# Mutations in a nanobody against an EF0163 family protein

The target was an EF0163 family protein from Enterococcus faecalis.

Target sequence: TDFSLSESDSKAFSEERTRDTVSETTETSVKEMKVNNKELLQSFGEAYANYSSINDRNEKLKKLMTAECIKKNGIDVKTAVQLSSEGNVETVYQSGDNKYAVILTCKQSGRTIRVLLLASVKDGKISEMTYNTIKQEY

Starting nanobody, numbered sequentially like the target: QVQLVEYGGGSVQAGGYLRLSCVASGSISSINAMGWYRQAPGKERELVASIDSDGFPLYADSVKGRFTISRDNAKNTVYLQMNSLKPEDTAVYYCAASTGSPGTASYWGQGTQVTVSS

Backbone model:
């Protein structure tokens, strides 16, 4: 049975079990839904931190974003501009209902930068986002 | 709300040069990068060059070595020096500003025509 219905964060820990130990006994939520939003955000951060070109980054991002978010942020545009990035997701925070913050450390063009991604999730995909380079150690 | 105004387009012979400028105004504190896209007739708009707030530039391969992007933060202006122009550089050039990641655009200017004759 597939009833991947989303639920707000009030469902996040309604089950007594931890996520590691109970996944076999619970029907799946649902959807797709948001129980795994932190996994979504980890993948989103990894795509922004690690890529061989902007086109490579954008192809990975398209799988994680709503169509509207893709268009609004220009992720569907191909470019011959060369940039690569190597980096790590430092932390994923949930900052509110369906809202997240992700901190990255990346090397791009020989320099190290830190990035703050702010994102909203809708229907298991990134629906809104901002990308900010952190100028100083936070 | 960010407004972008381009200047400096025109017509030149192949091998010539032009300099474009773009002045930004409005709510500019959130801009991570500014740059230039171009769109030739019948083609999709493509990123030509961008420069971030720390002055680091990116270029499309087709213009690297011929075009130089620079910025004057005091005037909220970016410049594109276009040297060794070729007929295939003919396009409407749009200034763009990004509040997002590299290779994205959030605000656009109205565009300025650049025409390069053989």
């Amino acid at each position: 049975t597939d009833f991947s219905l989303s639920e707000s964060d009030s469902k996040a820990f309604s089950e007594e079990r931890t996520r590691d130990t109970v996944s076999e006994t619970t029907e799946t939520s649902v959807k797709e839904m948001k129980v795994n939003n932190k996994e979504l955000l980890q993948s989103f951060g990894e795509a922004y931190a690690n890529y061989s070109s902007i086109n490579d980054r954008n192809e990975k991002l398209k799988k994680l974003m709503t169509a509207e978010c893709i268009k609004k942020n220009g992720i569907d545009v191909k470019t011959a501009v060369q940039l690569s990035s190597e980096g790590n997701v430092e932390t994923v925070y949930q900052s509110g209902d369906n809202k997240y913050a992700v901190i990255l450390t990346c090397k791009q063009s020989g320099r190290t930068i830190r990035v703050l991604l702010l994102a909203s999730v809708k229907d298991g995909k990134i629906s809104e986002m901002t990308y900010n380079t952190i100028k100083q150690e936070y | 709300q960010v407004q972008l105004v381009e200047y400096g387009g025109g017509s030149v012979q192949a091998g010539g040069y032009l300099r474009l400028s773009c002045v930004a105004s409005g709510s500019i504190s959130s801009i991570n990068a500014m740059g230039w896209y171009r769109q030739a007739p019948g083609k999709e708009r493509e990123l030509v060059a961008s420069i971030d707030s720390d002055g680091f530039p990116l270029y499309a391969d087709s213009v690297k070595g011929r075009f130089t992007i620079s910025r004057d933060n005091a005037k909220n202006t970016v410049y594109l020096q276009m040297n060794s122009l070729k007929p295939e550089d003919t396009a409407v050039y749009y200034c763009a500003a990004s509040t997002g990641s590299p290779g994205t655009a959030s605000y656009w200017g109205q565009g300025t025509q650049v025409t390069v004759s053989s």

All structures and outcomes here are computed predictions, and none has been checked by experiment.

## Asparagine in place of Leu58

Once asparagine was introduced in place of Leu58, the predicted interaction weakened sharply. This CDR2 leucine had rested against Val81 and Leu83 in a target loop, and the mutant could not be placed on the target with confidence. The starting design may have depended on that hydrophobic contact, and it remained the current lead.

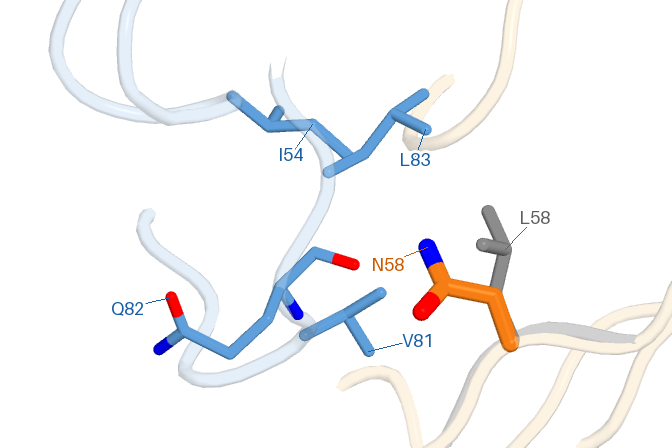
Asparagine (orange) in place of Leu58 (gray), overlaid on the earlier pose, with target Ile54, Val81, Gln82 and Leu83 in blue. Here and below, any dashes link polar atoms that lie close in one sampled model; the description keeps to bonds found in a majority of the models.

## Histidine in place of Asn32

Against the current lead, the design with histidine in place of Asn32 lost on predicted affinity. In CDR1, the asparagine had hydrogen-bonded to the backbone of target Tyr131, a strand residue. Histidine only leaned against that tyrosine, apparently a poor exchange for a well-aimed polar contact.

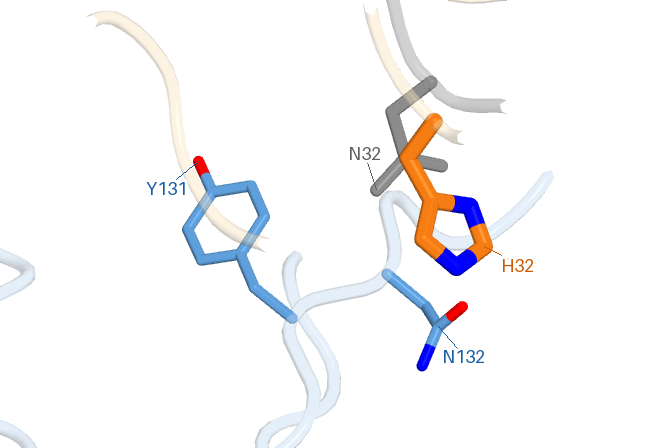
Histidine in place of Asn32, beside target Tyr131 and Asn132.

## Tryptophan in place of Ser101

Tryptophan in place of Ser101, in CDR3, disfavored binding in the model. Serine had touched target Tyr48 and Tyr131 and hydrogen-bonded to target Arg57. Tryptophan traded that bond for broader packing that reached target Leu61 and Met129, but the pose shifted. Despite new contacts elsewhere, binder Pro102 came away from target Leu83 and Tyr131, suggesting that the ring was too bulky to fit without disturbing its neighbors.

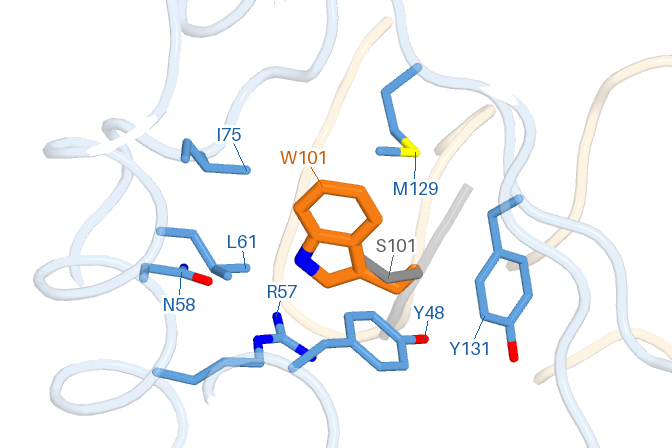
Tryptophan in place of Ser101, among target Tyr48, Arg57, Leu61, Met129 and Tyr131.

## Phenylalanine in place of Asn32

With phenylalanine in place of Asn32, the binder was predicted to hold the target more loosely than the current lead did. The ring lay against target Tyr131 and Asn132, and the pose moved, letting binder Thr99 hydrogen-bond to target Asn73. As with histidine, the backbone hydrogen bond from position 32 was gone, and aromatic packing seemed unable to replace it.

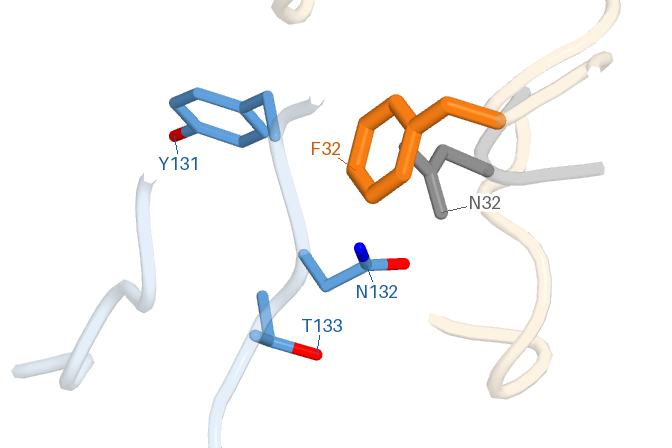
Phenylalanine in place of Asn32, near target Tyr131, Asn132 and Thr133.

## Threonine in place of Ser53

With threonine in place of Ser53, predicted affinity was neither gained nor lost. The CDR2 serine's hydrogen bond to target Lys135 dwindled to a glancing contact, while binder Asp61 met target Gln82. Either the bond was worth little or the new contact offset it. The starting design stayed the current lead.

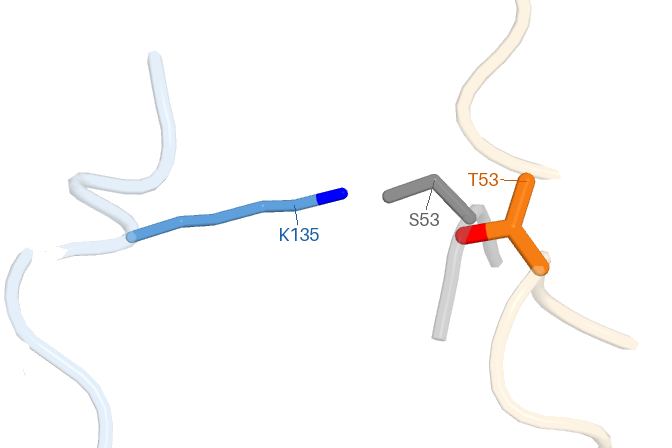
Threonine in place of Ser53, next to target Lys135.

## Valine in place of Ala33, valine in place of Pro102, asparagine in place of Ser106

The model indicated that binding would be greatly improved by valine in place of both Ala33 and Pro102, with asparagine in place of Ser106. Position 33, in CDR1, made no lasting target contact before or after. In CDR3, Val102 kept proline's backbone hydrogen bond to target Arg57 but sat against target Ile54 rather than Leu83 and Tyr131. Asn106 reached the backbone of target Lys72, where serine had made no consistent contact.

Binder Gly103 also gained a backbone hydrogen bond to target Asn58, and binder Tyr37 and Thr104 met target Val77 and Ile75, respectively. This comparison could not divide the credit among the mutations. All three were carried forward in the new current lead.

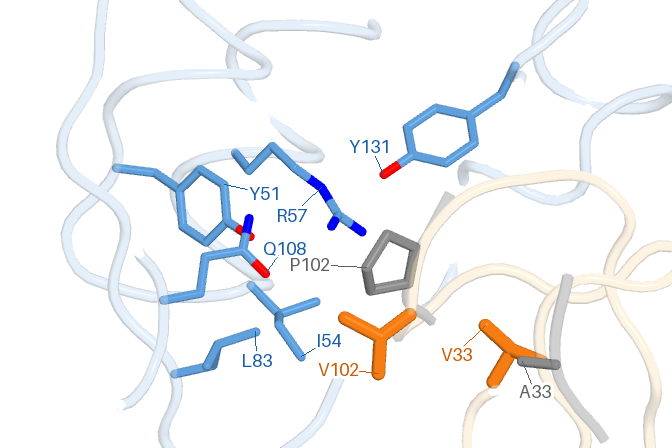
Valine in place of Pro102 and of Ala33, with target Ile54, Arg57, Leu83 and Tyr131.

## Serine in place of Asn106

Once serine was restored in place of Asn106, the modelled interaction became much weaker. The hydrogen bond to the backbone of target Lys72 disappeared, and serine only grazed that helical residue and its neighbor Asn73. This reversal isolated Asn106 as important to the current lead, probably because its longer amide side chain spanned a gap that serine could not.

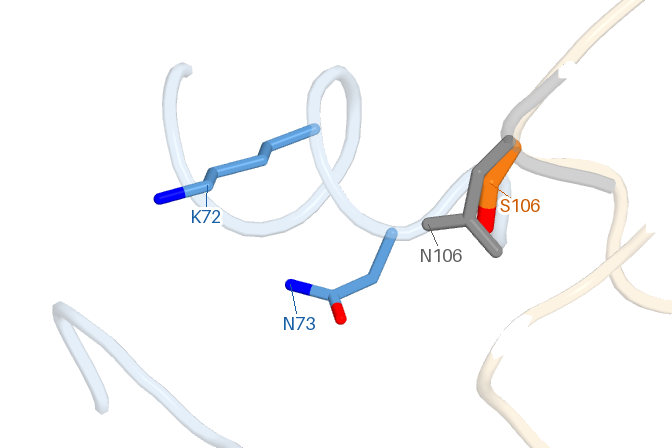
Serine in place of Asn106, facing target Lys72 and Asn73.

## Alanine in place of Ser101

Against the current lead, the design with alanine in place of Ser101 won on predicted affinity. Serine had hydrogen-bonded to target Arg57 and touched target Tyr131. Alanine gave up the bond and nestled against both target Tyr48 and Tyr131. Binder Asn106 added contact with target Asn73, while binder Leu58 lost target Val81 and binder Val102 lost target Ile54.

Given the tryptophan result, this aromatic niche seemed to prefer a small nonpolar group. The alanine design became the current lead.

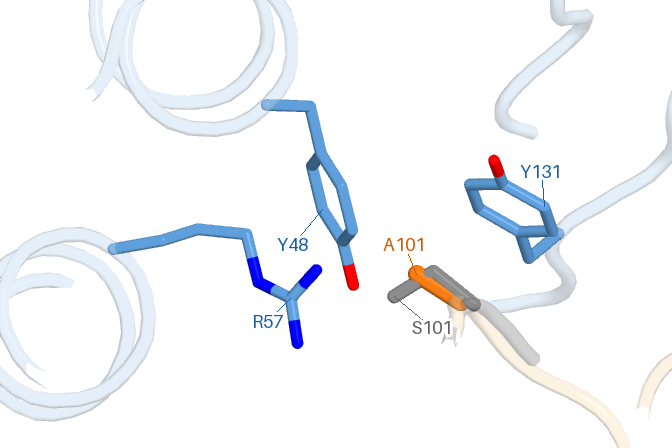
Alanine in place of Ser101, with target Tyr48, Arg57 and Tyr131.

## Lysine in place of Asn32, phenylalanine in place of Gly103 and Ala105

Lysine in place of Asn32, together with phenylalanine in place of Gly103 and Ala105, strongly disfavored predicted binding. No reliable pose emerged. Binder Asn32 had bonded to the backbone of target Tyr131, while the main chains of binder Gly103 and Ala105 had bonded to target Asn58 and Gly74. Large rings may not fit where CDR3 approached so closely, though the lysine could also have been responsible.

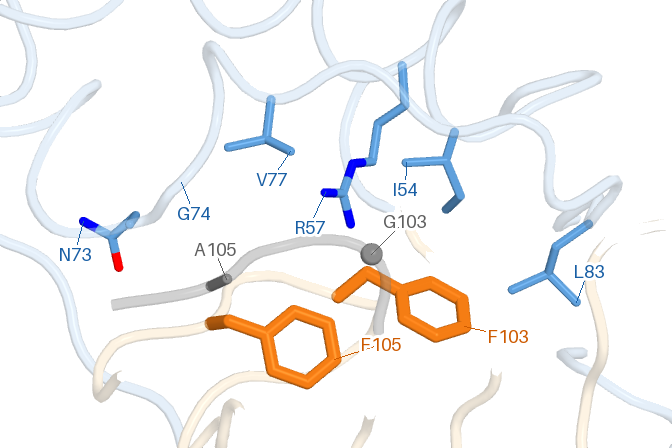
Phenylalanine in place of Gly103 and Ala105, near target Ile54, Arg57, Asn73, Gly74 and Val77.

## Asparagine in place of Phe56

With asparagine in place of Phe56, the binder was expected to hold on about as tightly as the current lead. The CDR2 ring had covered target Ser109 and Arg111, whereas asparagine touched only the arginine. Binder Asp52 and Asp54 also lost their salt bridges to that arginine. The contacts did not explain why this cost so little, and the mutation was not kept.

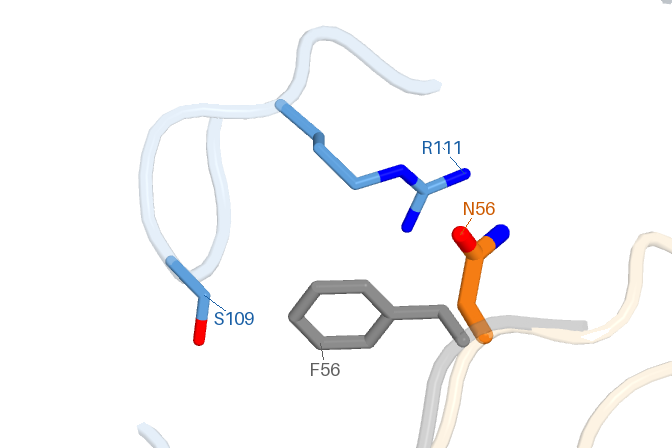
Asparagine in place of Phe56, beside target Ser109 and Arg111.

## Serine in place of Asp54

Serine in place of Asp54 brought neither a gain nor a loss in computed affinity. The CDR2 aspartate had formed salt bridges with target Arg111 and Lys135. Serine retained a hydrogen bond to the arginine, and binder Leu58 regained target Val81. A neutral polar partner apparently sufficed here, but the current lead kept its aspartate.

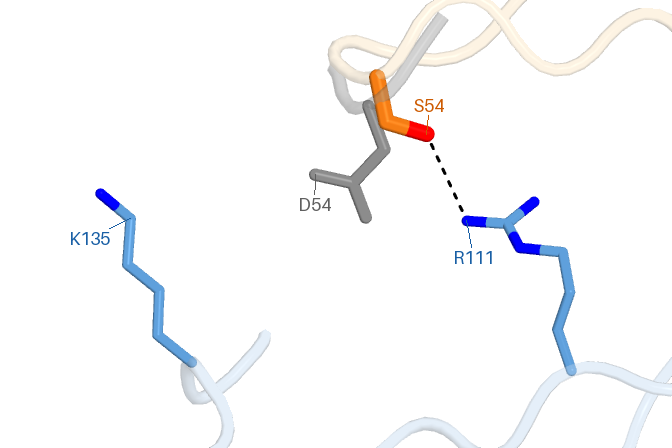
Serine in place of Asp54, with target Arg111 and Lys135.

## Tyrosine in place of Phe56, alanine in place of Leu58, glycine in place of Ala101

With tyrosine in place of Phe56, alanine in place of Leu58 and glycine in place of Ala101, binding would probably be severely compromised, according to the model. Tyr56 kept target Arg111 but lost Ser109. Ala58 left target Leu83 and merely brushed Val81, and Gly101 lost target Tyr48 and scarcely reached Tyr131.

Binder Asp54 also lost its salt bridge to target Arg111, and new backbone hydrogen bonds from binder Thr99 and Gly100 evidently did not compensate. Thinner packing was a plausible cause, though no single mutation could be blamed.

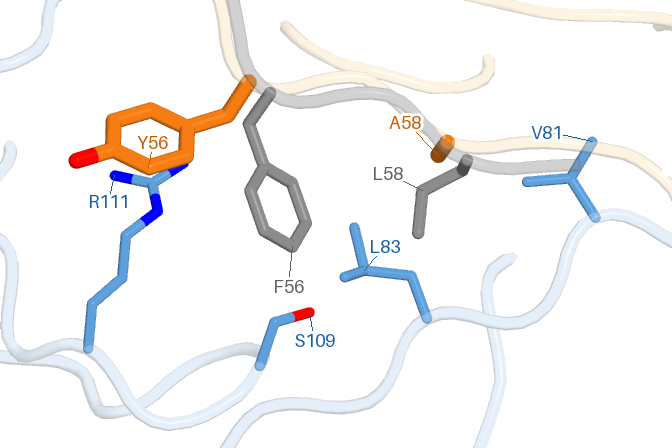
Tyrosine in place of Phe56 and alanine in place of Leu58, with target Val81, Leu83, Ser109 and Arg111.

## Methionine in place of Asn32, glutamate in place of Val102, tyrosine in place of Gly103

Once methionine replaced Asn32, glutamate replaced Val102 and tyrosine replaced Gly103, the predicted interaction weakened drastically. The model found no convincing placement. Methionine lacked the amide that had bonded to target Tyr131, and the other mutations put charge and bulk where the CDR3 backbone had bonded to target Arg57 and Asn58. Any of these could have contributed.

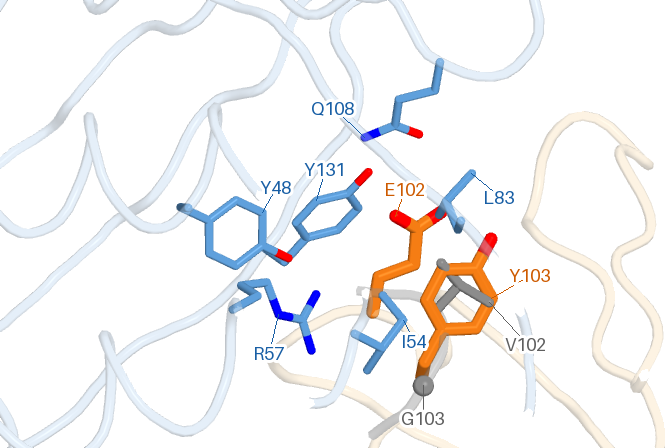
Tyrosine in place of Gly103 and glutamate in place of Val102, near target Tyr48, Ile54, Arg57, Leu83 and Tyr131.

## Phenylalanine in place of Asn106

Against the current lead, the design with phenylalanine in place of Asn106 lost heavily on predicted affinity. The ring lay along target Lys72 and Asn73 but could not hydrogen-bond to the lysine's backbone. Since serine had also fared badly, this position seemed to need both reach and a polar tip.

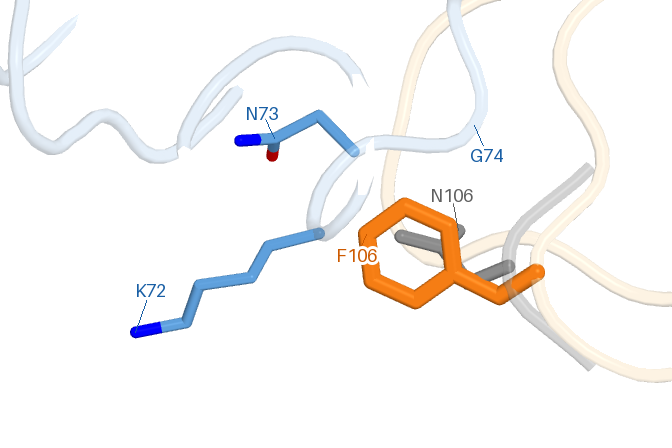
Phenylalanine in place of Asn106, against target Lys72, Asn73 and Gly74.

## Asparagine in place of Leu58

Asparagine in place of Leu58, now made in the current lead, favored binding in the model. Leucine had been touching target Leu83, and asparagine instead met target Val81. Framework Glu46 of the binder also settled against target Lys78, Thr79 and Ala80.

The same mutation had fared very badly in the starting design. Perhaps the remodelled CDR3 now anchored the binder well enough to release the leucine contact and let the framework engage this loop. The design became the current lead.

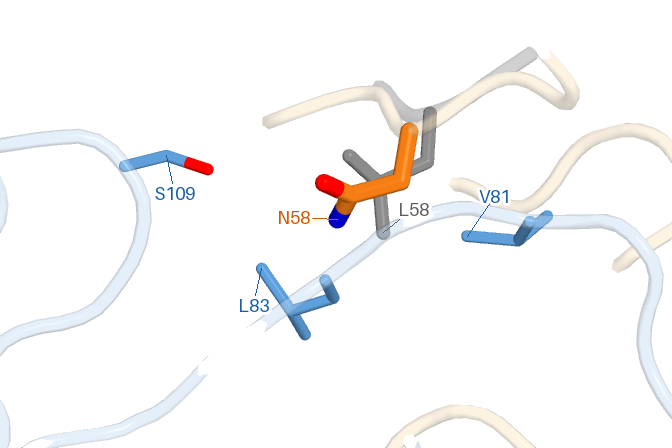
Asparagine in place of Leu58, with target Val81, Leu83 and Ser109.

## Alanine in place of Val33, leucine in place of Asn58, leucine in place of Thr99

With alanine in place of Val33 and leucine in place of both Asn58 and Thr99, the binder was predicted to hold on far more loosely than the current lead. Position 33 still had no persistent target contact, and position 99 in CDR3 still only skimmed target Tyr131. Leu58 added target Leu83 to its Val81 contact, but binder Glu46 lost target Lys78, Thr79 and Ala80. That fitted the preceding result, although the other mutations may have shared in the loss.

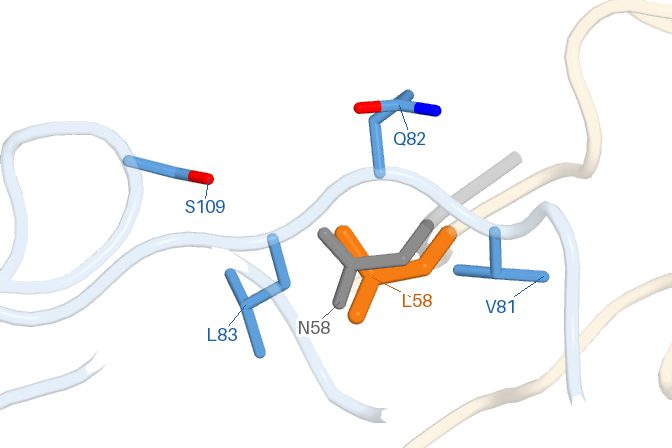
Leucine in place of Asn58, near target Val81, Gln82, Leu83 and Ser109.

## Glycine in place of Asp54

As a result of glycine in place of Asp54, much predicted affinity was lost. The salt bridges to target Arg111 and Lys135 vanished, and glycine made no stable contact. Binder Thr104 gained target Gly74, but binder Glu46 lost target Lys78 and Thr79, and binder Leu47 lost its backbone hydrogen bond to that lysine. Unlike the serine tried in an earlier lead, glycine offered the arginine no side-chain partner, and it may also have loosened CDR2.

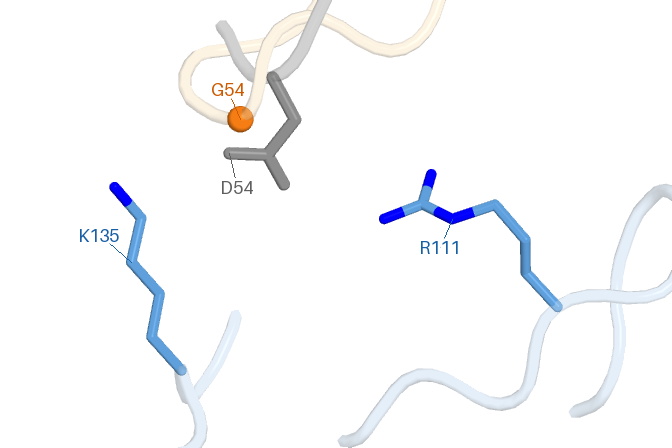
Glycine in place of Asp54, with target Arg111 and Lys135.

## The final design and what the target wanted

The best design overall carried Val33, Asn58, Ala101, Val102 and Asn106. It had a confidently modelled interface and was predicted to bind far better than the starting nanobody.

Final sequence: QVQLVEYGGGSVQAGGYLRLSCVASGSISSINVMGWYRQAPGKERELVASIDSDGFPNYADSVKGRFTISRDNAKNTVYLQMNSLKPEDTAVYYCAASTGAVGTANYWGQGTQVTVSS

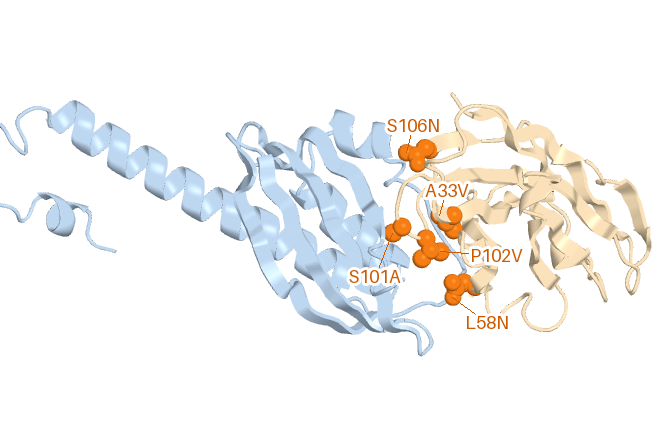
The final complex, with the target pale blue, the binder pale orange and the mutated side chains as orange spheres.

The predictions favored a close-fitting CDR3: alanine at binder position 101 against target Tyr48 and Tyr131, backbone hydrogen bonds from binder Val102, Gly103 and Ala105, and asparagine at 106 reaching the backbone of target Lys72. In CDR1 they favored Asn32, bonded to the backbone of target Tyr131. Val33 and Val102 were never tested alone.

In CDR2, the predictions favored a polar partner at 54 for target Arg111, with aspartate or serine serving, and tolerated threonine at 53 and asparagine at 56. Binder framework residues Tyr37, Glu46, Leu47, Ala60 and Trp108 lined the target loop from Val77 to Val81. Binder Asn58 was preferred beside that loop only after the other retained mutations were in place.

The predictions argued against rings at binder position 32, tryptophan at 101, serine or phenylalanine at 106 and glycine at 54. Bulk at 103 or 105 and charge at 102 were also suspect, though tested only in combinations. Overall, the model favored modest side chains and well-placed backbone hydrogen bonds over added bulk.